Designing a minibinder against a DUF4440 domain-containing protein

A phenylalanine in a loop marks this site on the target, a DUF4440 domain-containing protein from Enterobacterales. The site also takes in a proline, a valine, a strand bearing leucine and another phenylalanine, and an acidic tail. The binder is a helical protein of 74 residues. All structures and outcomes here are computed predictions, untested by experiment.

Target sequence: MLIDTLIDLEQSLHFDKRNNREWLESILHPDFKEIARSGRMVTRAETIESLANEMSPQPLLSFDYRLALVEEKCALLNYQTSQVDGSQAALRASMWVLTDAGHWQLFFHQGTPTAEVD

Starting binder: QLTRRERREIRADILEIATEARDEGLSEEDFLRKLEKLADDYSDLSVDPEASSSKGRYAESVARAFLYRYRSQQ

Co-folded model of the target and the binder:
Amino acid sequence: MLIDTLIDLEQSLHFDKRNNREWLESILHPDFKEIARSGRMVTRAETIESLANEMSPQPLLSFDYRLALVEEKCALLNYQTSQVDGSQAALRASMWVLTDAGHWQLFFHQGTPTAEVD
Amino acid sequence: QLTRRERREIRADILEIATEARDEGLSEEDFLRKLEKLADDYSDLSVDPEASSSKGRYAESVARAFLYRYRSQQ
């Protein structure tokens, strides 16, 4: 199912695979940018350098995924994250686009701090 | 879907399994086997397929995080 494919791709950025520069270059759209939990706009190059140079990356829990297929080649994925202990909760949005070669690439991501909600 | 209480309970259950596994010196494979059994138990407890799927998916995410930490401690 498409949602499972996109969750797997999203979660590759939540665990140690995010250290792999070649992987990042394959799944981040050339025009990728994101808004970090701090509210700062972050470029593709900054994201790659930050993740690839991360020392001892800590796993990020992710849950409550929702998929909206905005159009045939554009998907919005909404979900929540937290640290393992439940701290640093955030609401997240990712926009995935399907390339002509049939690969999904992350076009946009935003994390917004929140309290963990029931 | 999942309540904060339910998420806390799942995290606590898996933390307990991880603590016991570390104290007993279990292999990563044995630890993973215990986690899979717990995930199955969560799926069996719900009559709502969508609620069961949400608990199972969250438990899997938590288990993956603890498995990652378990590897780094071995």

At the outset, arginines on the binder's first helix face the target's tail, Glu116 to Asp118, while its third helix lies across the target's Phe15, Pro59, Leu61, Phe63 and Val84. Each candidate is built from the working design, the best so far, and compared with it.

1. What does valine in place of Ala65 do on the binder's third helix? The predicted effect is strongly positive. Alanine reaches only the target's Pro59, whereas valine also meets Phe15, Leu61 and Val84. The branched side chain probably fills a hydrophobic hollow that a methyl group leaves mostly empty. The binder's Arg11 also gains a hold on the target's Val84. This candidate becomes the working design.

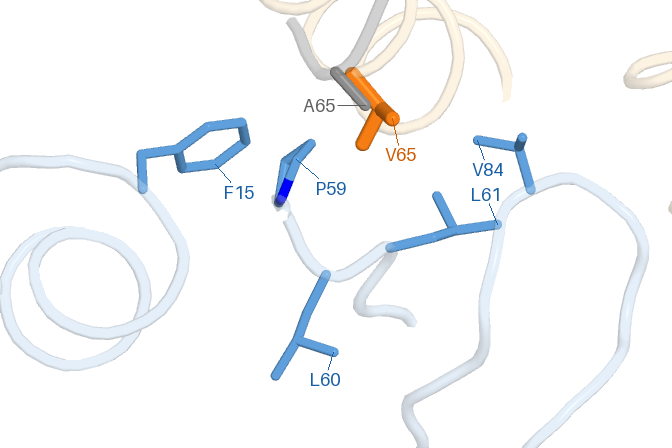
Valine in place of Ala65 among the target's Phe15, Pro59, Leu61 and Val84, with the old side chain gray, the new one orange and target residues blue. Here and below, any dashes link polar atoms that lie close in one sampled model; the text goes by what most predictions agree on, which may be fewer bonds.

2. How does the binder fare with tyrosine in place of Arg7 and phenylalanine in place of Val65? Computed binding goes down sharply. Tyr7 stays against the target's Phe63 and hydrogen bonds to Asp64, but gives up arginine's salt bridge to Glu116. Phe65 keeps valine's partners and adds the target's Leu60. The ring may be too bulky, or the lost charge may be the cost; the pair cannot tell us which. Neither is kept.

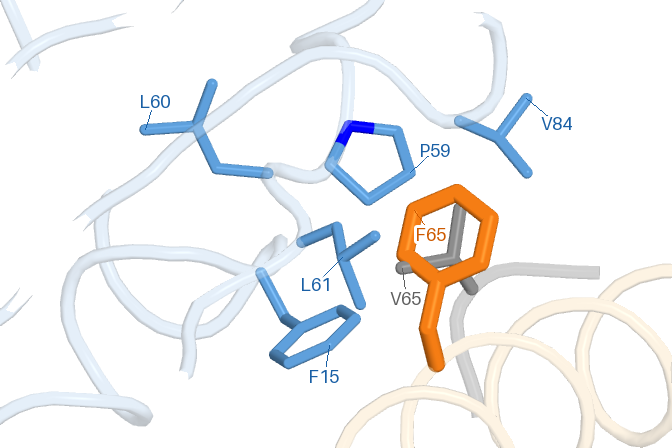
Phenylalanine in place of Val65, with the target's Phe15, Pro59, Leu60, Leu61 and Val84.

3. What follows from tyrosine in place of Leu2, near the binder's start, and glutamate in place of Tyr58, on its third helix? This candidate is predicted to bind far worse. Leu2 only grazes the target's Asp118, while Tyr58 rests on Leu61 and Phe63. The new complex cannot be modelled reliably, so its contacts are unknown. A charge would plausibly suit that hydrophobic surface poorly, but both substitutions are suspect, and both are dropped.

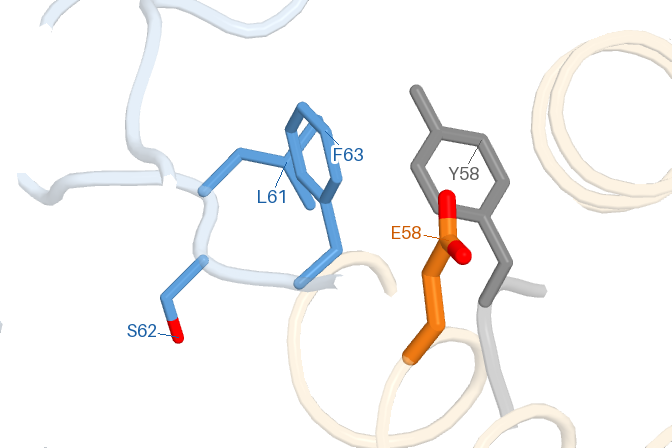
Glutamate in place of Tyr58, with the target's Leu61, Ser62 and Phe63.

4. Does phenylalanine in place of the binder's Tyr68 make a difference? Computed binding is about the same. Either ring lies against the target's Phe15, Asp16 and Pro59, which suggests that the hydroxyl adds little. The working design keeps tyrosine.

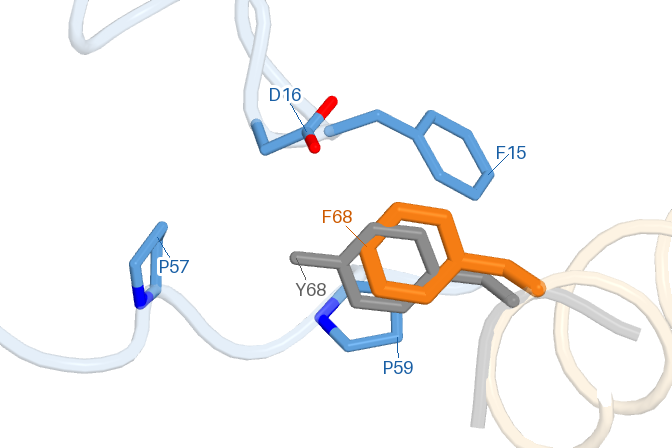
Phenylalanine in place of Tyr68, with the target's Phe15, Asp16 and Pro59.

5. And if phenylalanine in place of Tyr68 comes with asparagine in place of the binder's Ser61? The pair is expected to help. Like serine, asparagine hydrogen bonds to the backbone of the target's Ser62, but its longer amide side chain also reaches the target's Gln11. Phe68 keeps the same neighbours and was neutral alone, so Asn61 is the likelier source of the gain. Both join the working design, even though the binder's Arg7 and Arg11 cede their salt bridges with the target's Glu116 to Arg4.

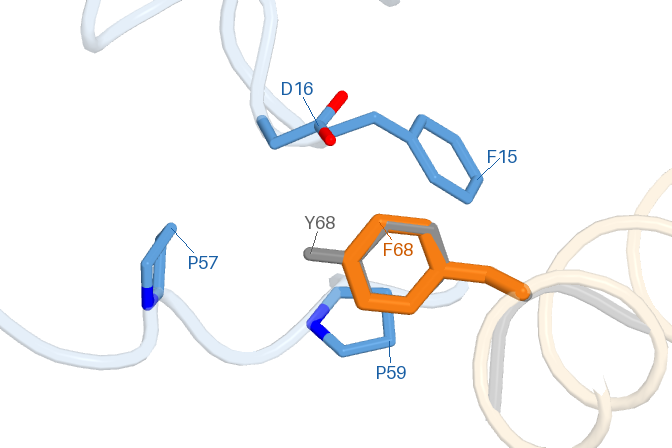
Phenylalanine in place of Tyr68, beside the target's Phe15, Asp16, Pro57 and Pro59.

6. What comes of glutamate in place of Arg4 and glycine in place of Arg64 in the binder? The predicted effect is strongly negative. Arg4 forms salt bridges with the target's Glu116 and Asp118; glutamate brings a like charge and hardly reaches the tail. Arg64 hydrogen bonds to the target's Gln11 and leans on Phe15, which glycine only brushes. The binder's Asn61 loses Gln11 too. Charge repulsion, lost packing and a more flexible helix could all contribute, and the candidate is set aside.

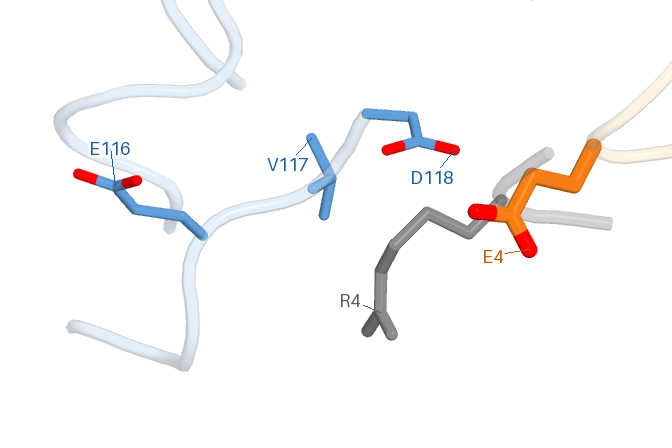
Glutamate in place of Arg4, with the target's Glu116, Val117 and Asp118.

7. What about valine in place of the binder's Arg64, by itself? It is predicted to bind worse. Valine still meets the target's Phe15 but cannot hydrogen bond to Gln11, and the binder's Asn61 again loses that partner. The position seems to need arginine's polar tip as well as its hydrocarbon stem, so Arg64 stays.

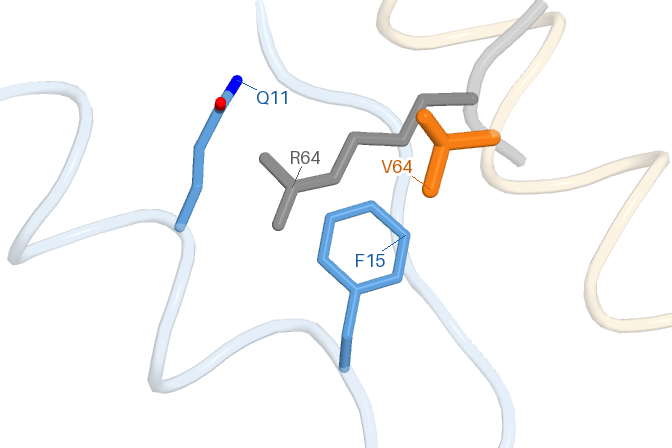
Valine in place of Arg64, with the target's Gln11 and Phe15.

8. How do histidine in place of Arg8 and valine in place of Tyr58 affect the binder? Computed binding falls steeply. Beforehand, Arg8 lies against the target's Asp118, and Tyr58 covers Leu61 and Phe63. Afterwards, no trustworthy arrangement of the complex emerges. Losing the broad ring at 58 is a feature shared with candidate 3, though the effect of His8 cannot be separated out. The working design is unchanged.

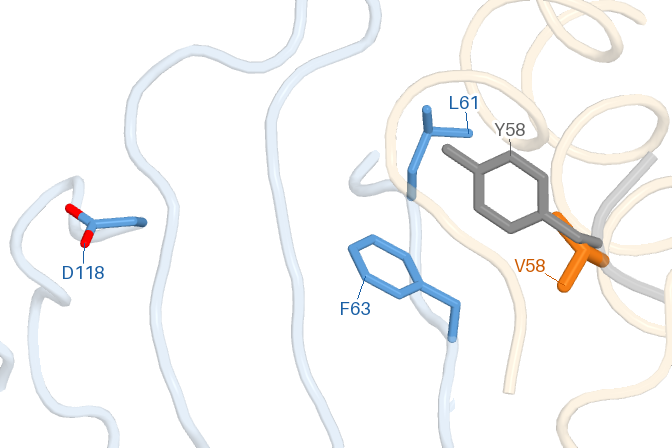
Valine in place of Tyr58, with the target's Leu61, Phe63 and Asp118.

9. What happens with glutamine in place of Glu50 and isoleucine in place of Arg69, both on the binder's third helix? The predicted effect is positive. Position 50 has no lasting contact with the target in either form, and position 69 only skims the target's Pro59 and Val84 before and after. The binder's Gln1 newly touches the target's Arg66. Isoleucine may suit its nonpolar neighbours, but the contacts do not really explain the gain. Both substitutions are carried forward.

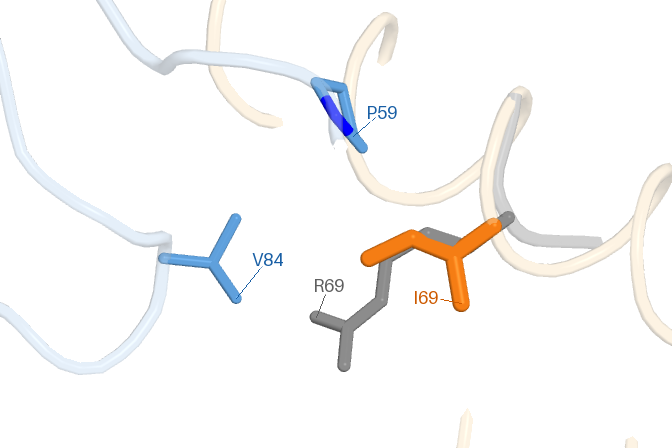
Isoleucine in place of Arg69, with the target's Pro59 and Val84.

10. Consider serine in place of Gln1 and valine in place of Arg11: how does the binder respond? The pair is expected to hurt. Gln1 lies against the target's Asp64 and Arg66, while serine just hydrogen bonds to Asp64. Arg11, on the first helix, stretches over the target's Leu61 and Val84, hydrogen bonds to the backbone of Val84 and Asp118, and forms a salt bridge with Asp118. Valine retains only a faint touch on Val84, making it the likelier cause. Neither is adopted.

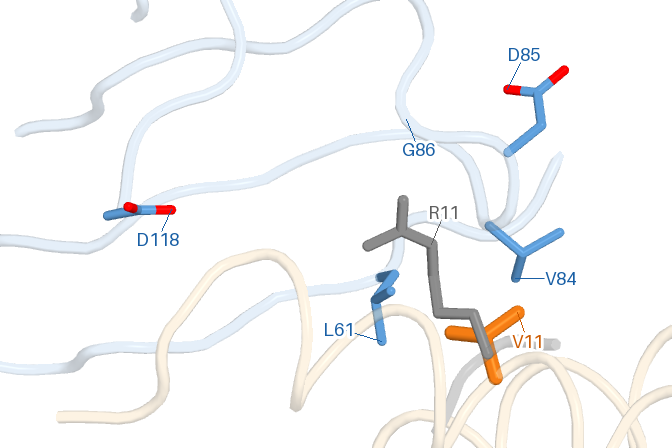
Valine in place of Arg11, with the target's Leu61, Val84, Asp85 and Asp118.

11. What is the result of threonine in place of Leu2 and alanine in place of Val62 in the binder? Computed binding holds roughly level. Leu2 has no settled partner, whereas threonine hydrogen bonds to the target's Asp64 through both backbone and side chain. Ala62 still touches the target's Leu61, as valine does. Both substitutions may be neutral, or a gain may offset a loss. The working design stays as it is.

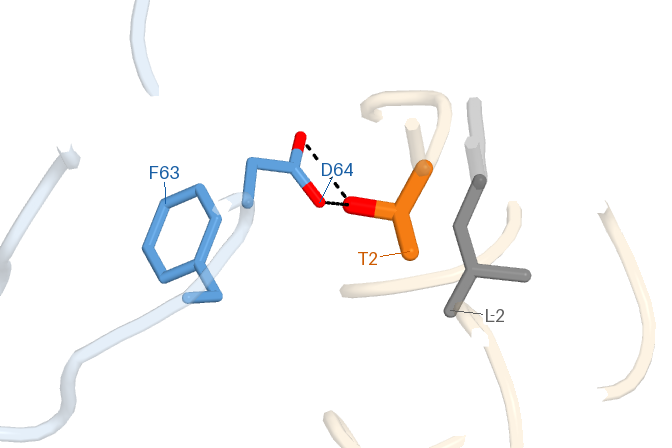
Threonine in place of Leu2, with the target's Phe63 and Asp64.

12. How does threonine in place of Leu2 combine with valine in place of Arg11? The binder is predicted to bind much worse. Thr2 again bonds to the target's Asp64, but Val11 falls short of Leu61 and Asp118 and scarcely meets Val84. The binder's Arg4 and Arg7 also lose salt bridges to the tail. The new hydrogen bonds apparently cannot make up for this, and the pair is discarded.

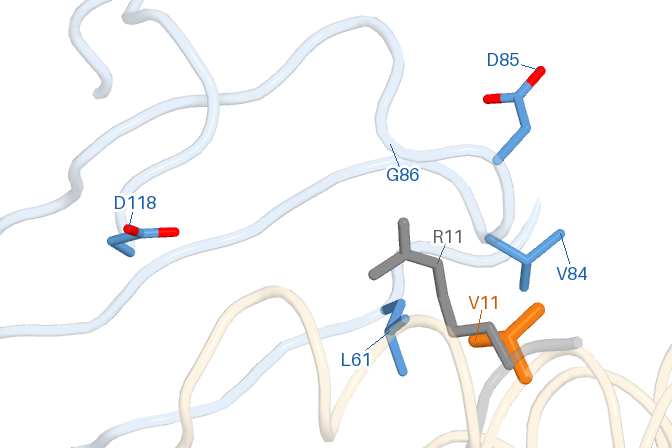
Valine in place of Arg11, near the target's Leu61, Val84 and Asp118.

13. What if the binder has valine in place of Arg11 and aspartate in place of Ser54? The predicted effect is negative and large. Position 54, on the third helix, makes no regular contact as either residue. Val11 once more gives up arginine's hydrogen bonds and salt bridge, and the binder's Arg7 parts from the target's Asp64 and Asp118. The visible losses point toward position 11, although the added negative charge could contribute. Neither is retained.

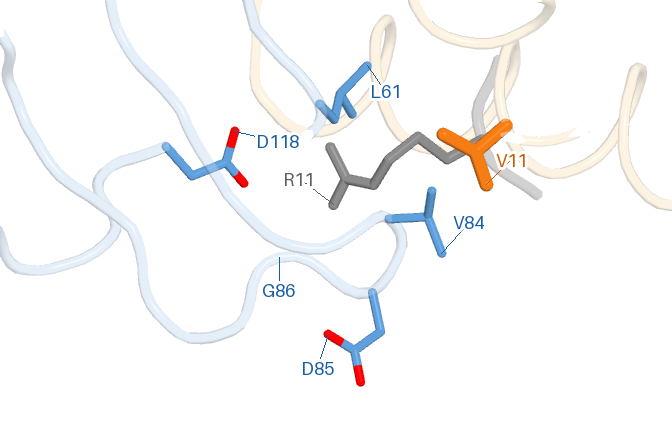
Valine in place of Arg11, shown with the target's Leu61, Val84, Gly86 and Asp118.

14. Where does valine in place of Arg11 lead with glutamine in place of the binder's Ser72? Computed binding drops a long way. Ser72 has no persistent partner, and glutamine merely grazes the target's Pro57. Val11 again leaves Leu61 and Asp118 on the target out of reach. Valine here has not been tried alone, but losses alongside such different companions suggest that arginine's length and charge matter. The working design keeps Arg11 and Ser72.

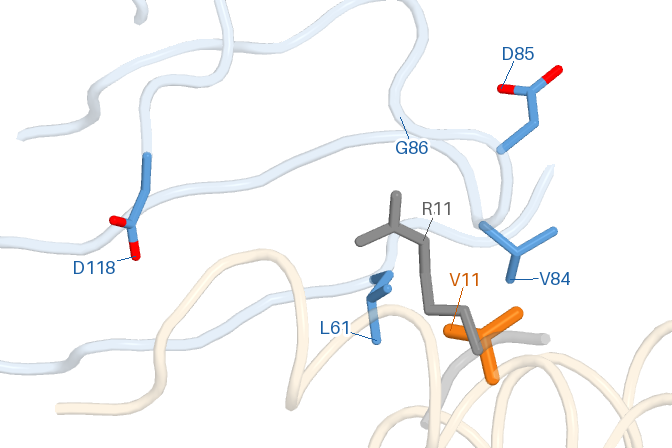
Valine in place of Arg11, alongside the target's Leu61, Val84, Asp85 and Asp118.

15. What does serine in place of the binder's Gln1 do alone? The predicted effect is neutral. Glutamine's contacts with the target's Asp64 and Arg66 disappear, as do the salt bridges from the binder's Arg7 to Asp64 and Asp118. These interactions seem dispensable, which further implicates Val11 in candidate 10. With nothing gained, Gln1 remains.

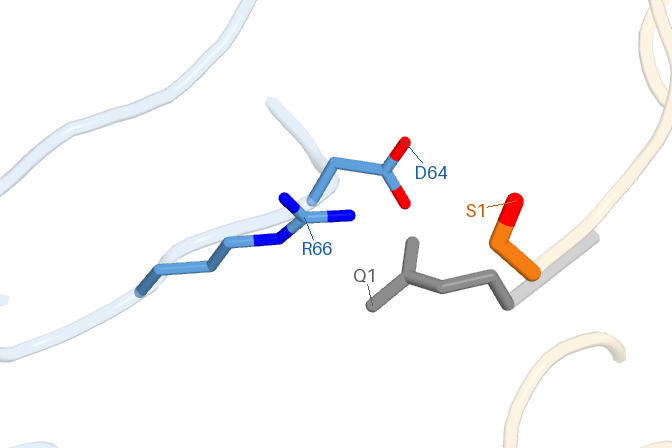
Serine in place of Gln1, with the target's Asp64 and Arg66.

16. How does the binder do with threonine in place of Leu2 and leucine in place of Tyr58? The pair is expected to hurt badly. Thr2 makes its usual bonds to the target's Asp64. Leu58 keeps the target's Phe63 but loses Leu61, and the binder's Arg11 slips off Leu61 and Val84. Since Thr2 was tolerated in candidate 11, the missing ring is the likelier cause; hydrophobicity alone seems insufficient at 58. The candidate is not kept.

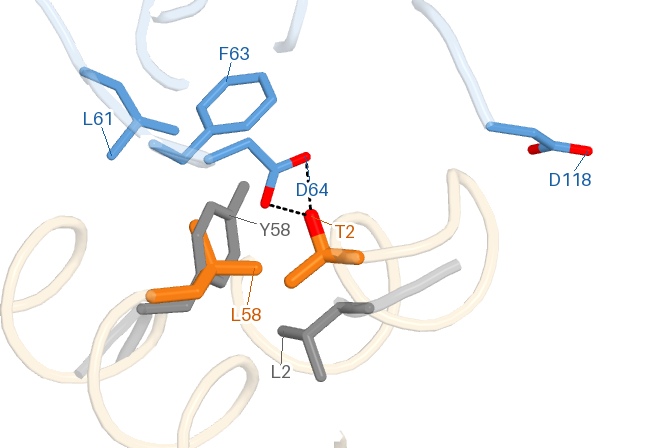
Leucine in place of Tyr58 and threonine in place of Leu2, with the target's Leu61, Phe63, Asp64 and Asp118.

The best design overall is candidate 9, which differs from the start by Gln50, Asn61, Val65, Phe68 and Ile69. It is predicted to bind far better than the starting binder, and its interface is modelled with confidence.

Its sequence: QLTRRERREIRADILEIATEARDEGLSEEDFLRKLEKLADDYSDLSVDPQASSSKGRYAENVARVFLFIYRSQQ

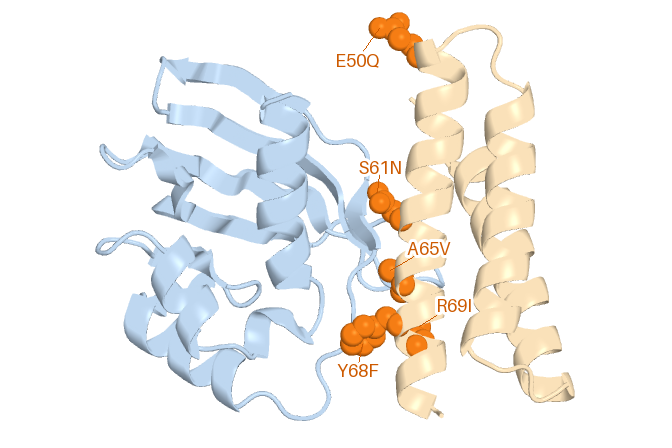
The whole final complex, with the target pale blue, the binder pale orange and the side chains that differ from the start as orange spheres.

What does this target want from a binder? The predictions favor a hydrophobic centre on the third helix: valine at binder position 65 among the target's Phe15, Pro59, Leu61 and Val84, tyrosine at 58 across Leu61 and Phe63, and either aromatic ring tried at 68. Beside these, they favor the binder's Asn61 and Arg64, long and polar enough to bond to the target's Gln11. On the first helix they favor arginines toward the acidic tail, with the best evidence at position 11, which also spans the target's Leu61 and Val84. Gln50 and Ile69 are favored as a pair, for unclear reasons, while binder positions 1, 2 and 62 appear to allow some variation.

The predictions argue against short side chains at binder positions 11 and 64, and against giving up the ring at 58. Glutamate at 4, tyrosine at 7, histidine at 8 and phenylalanine at 65 also call for caution, although each appears only alongside another substitution.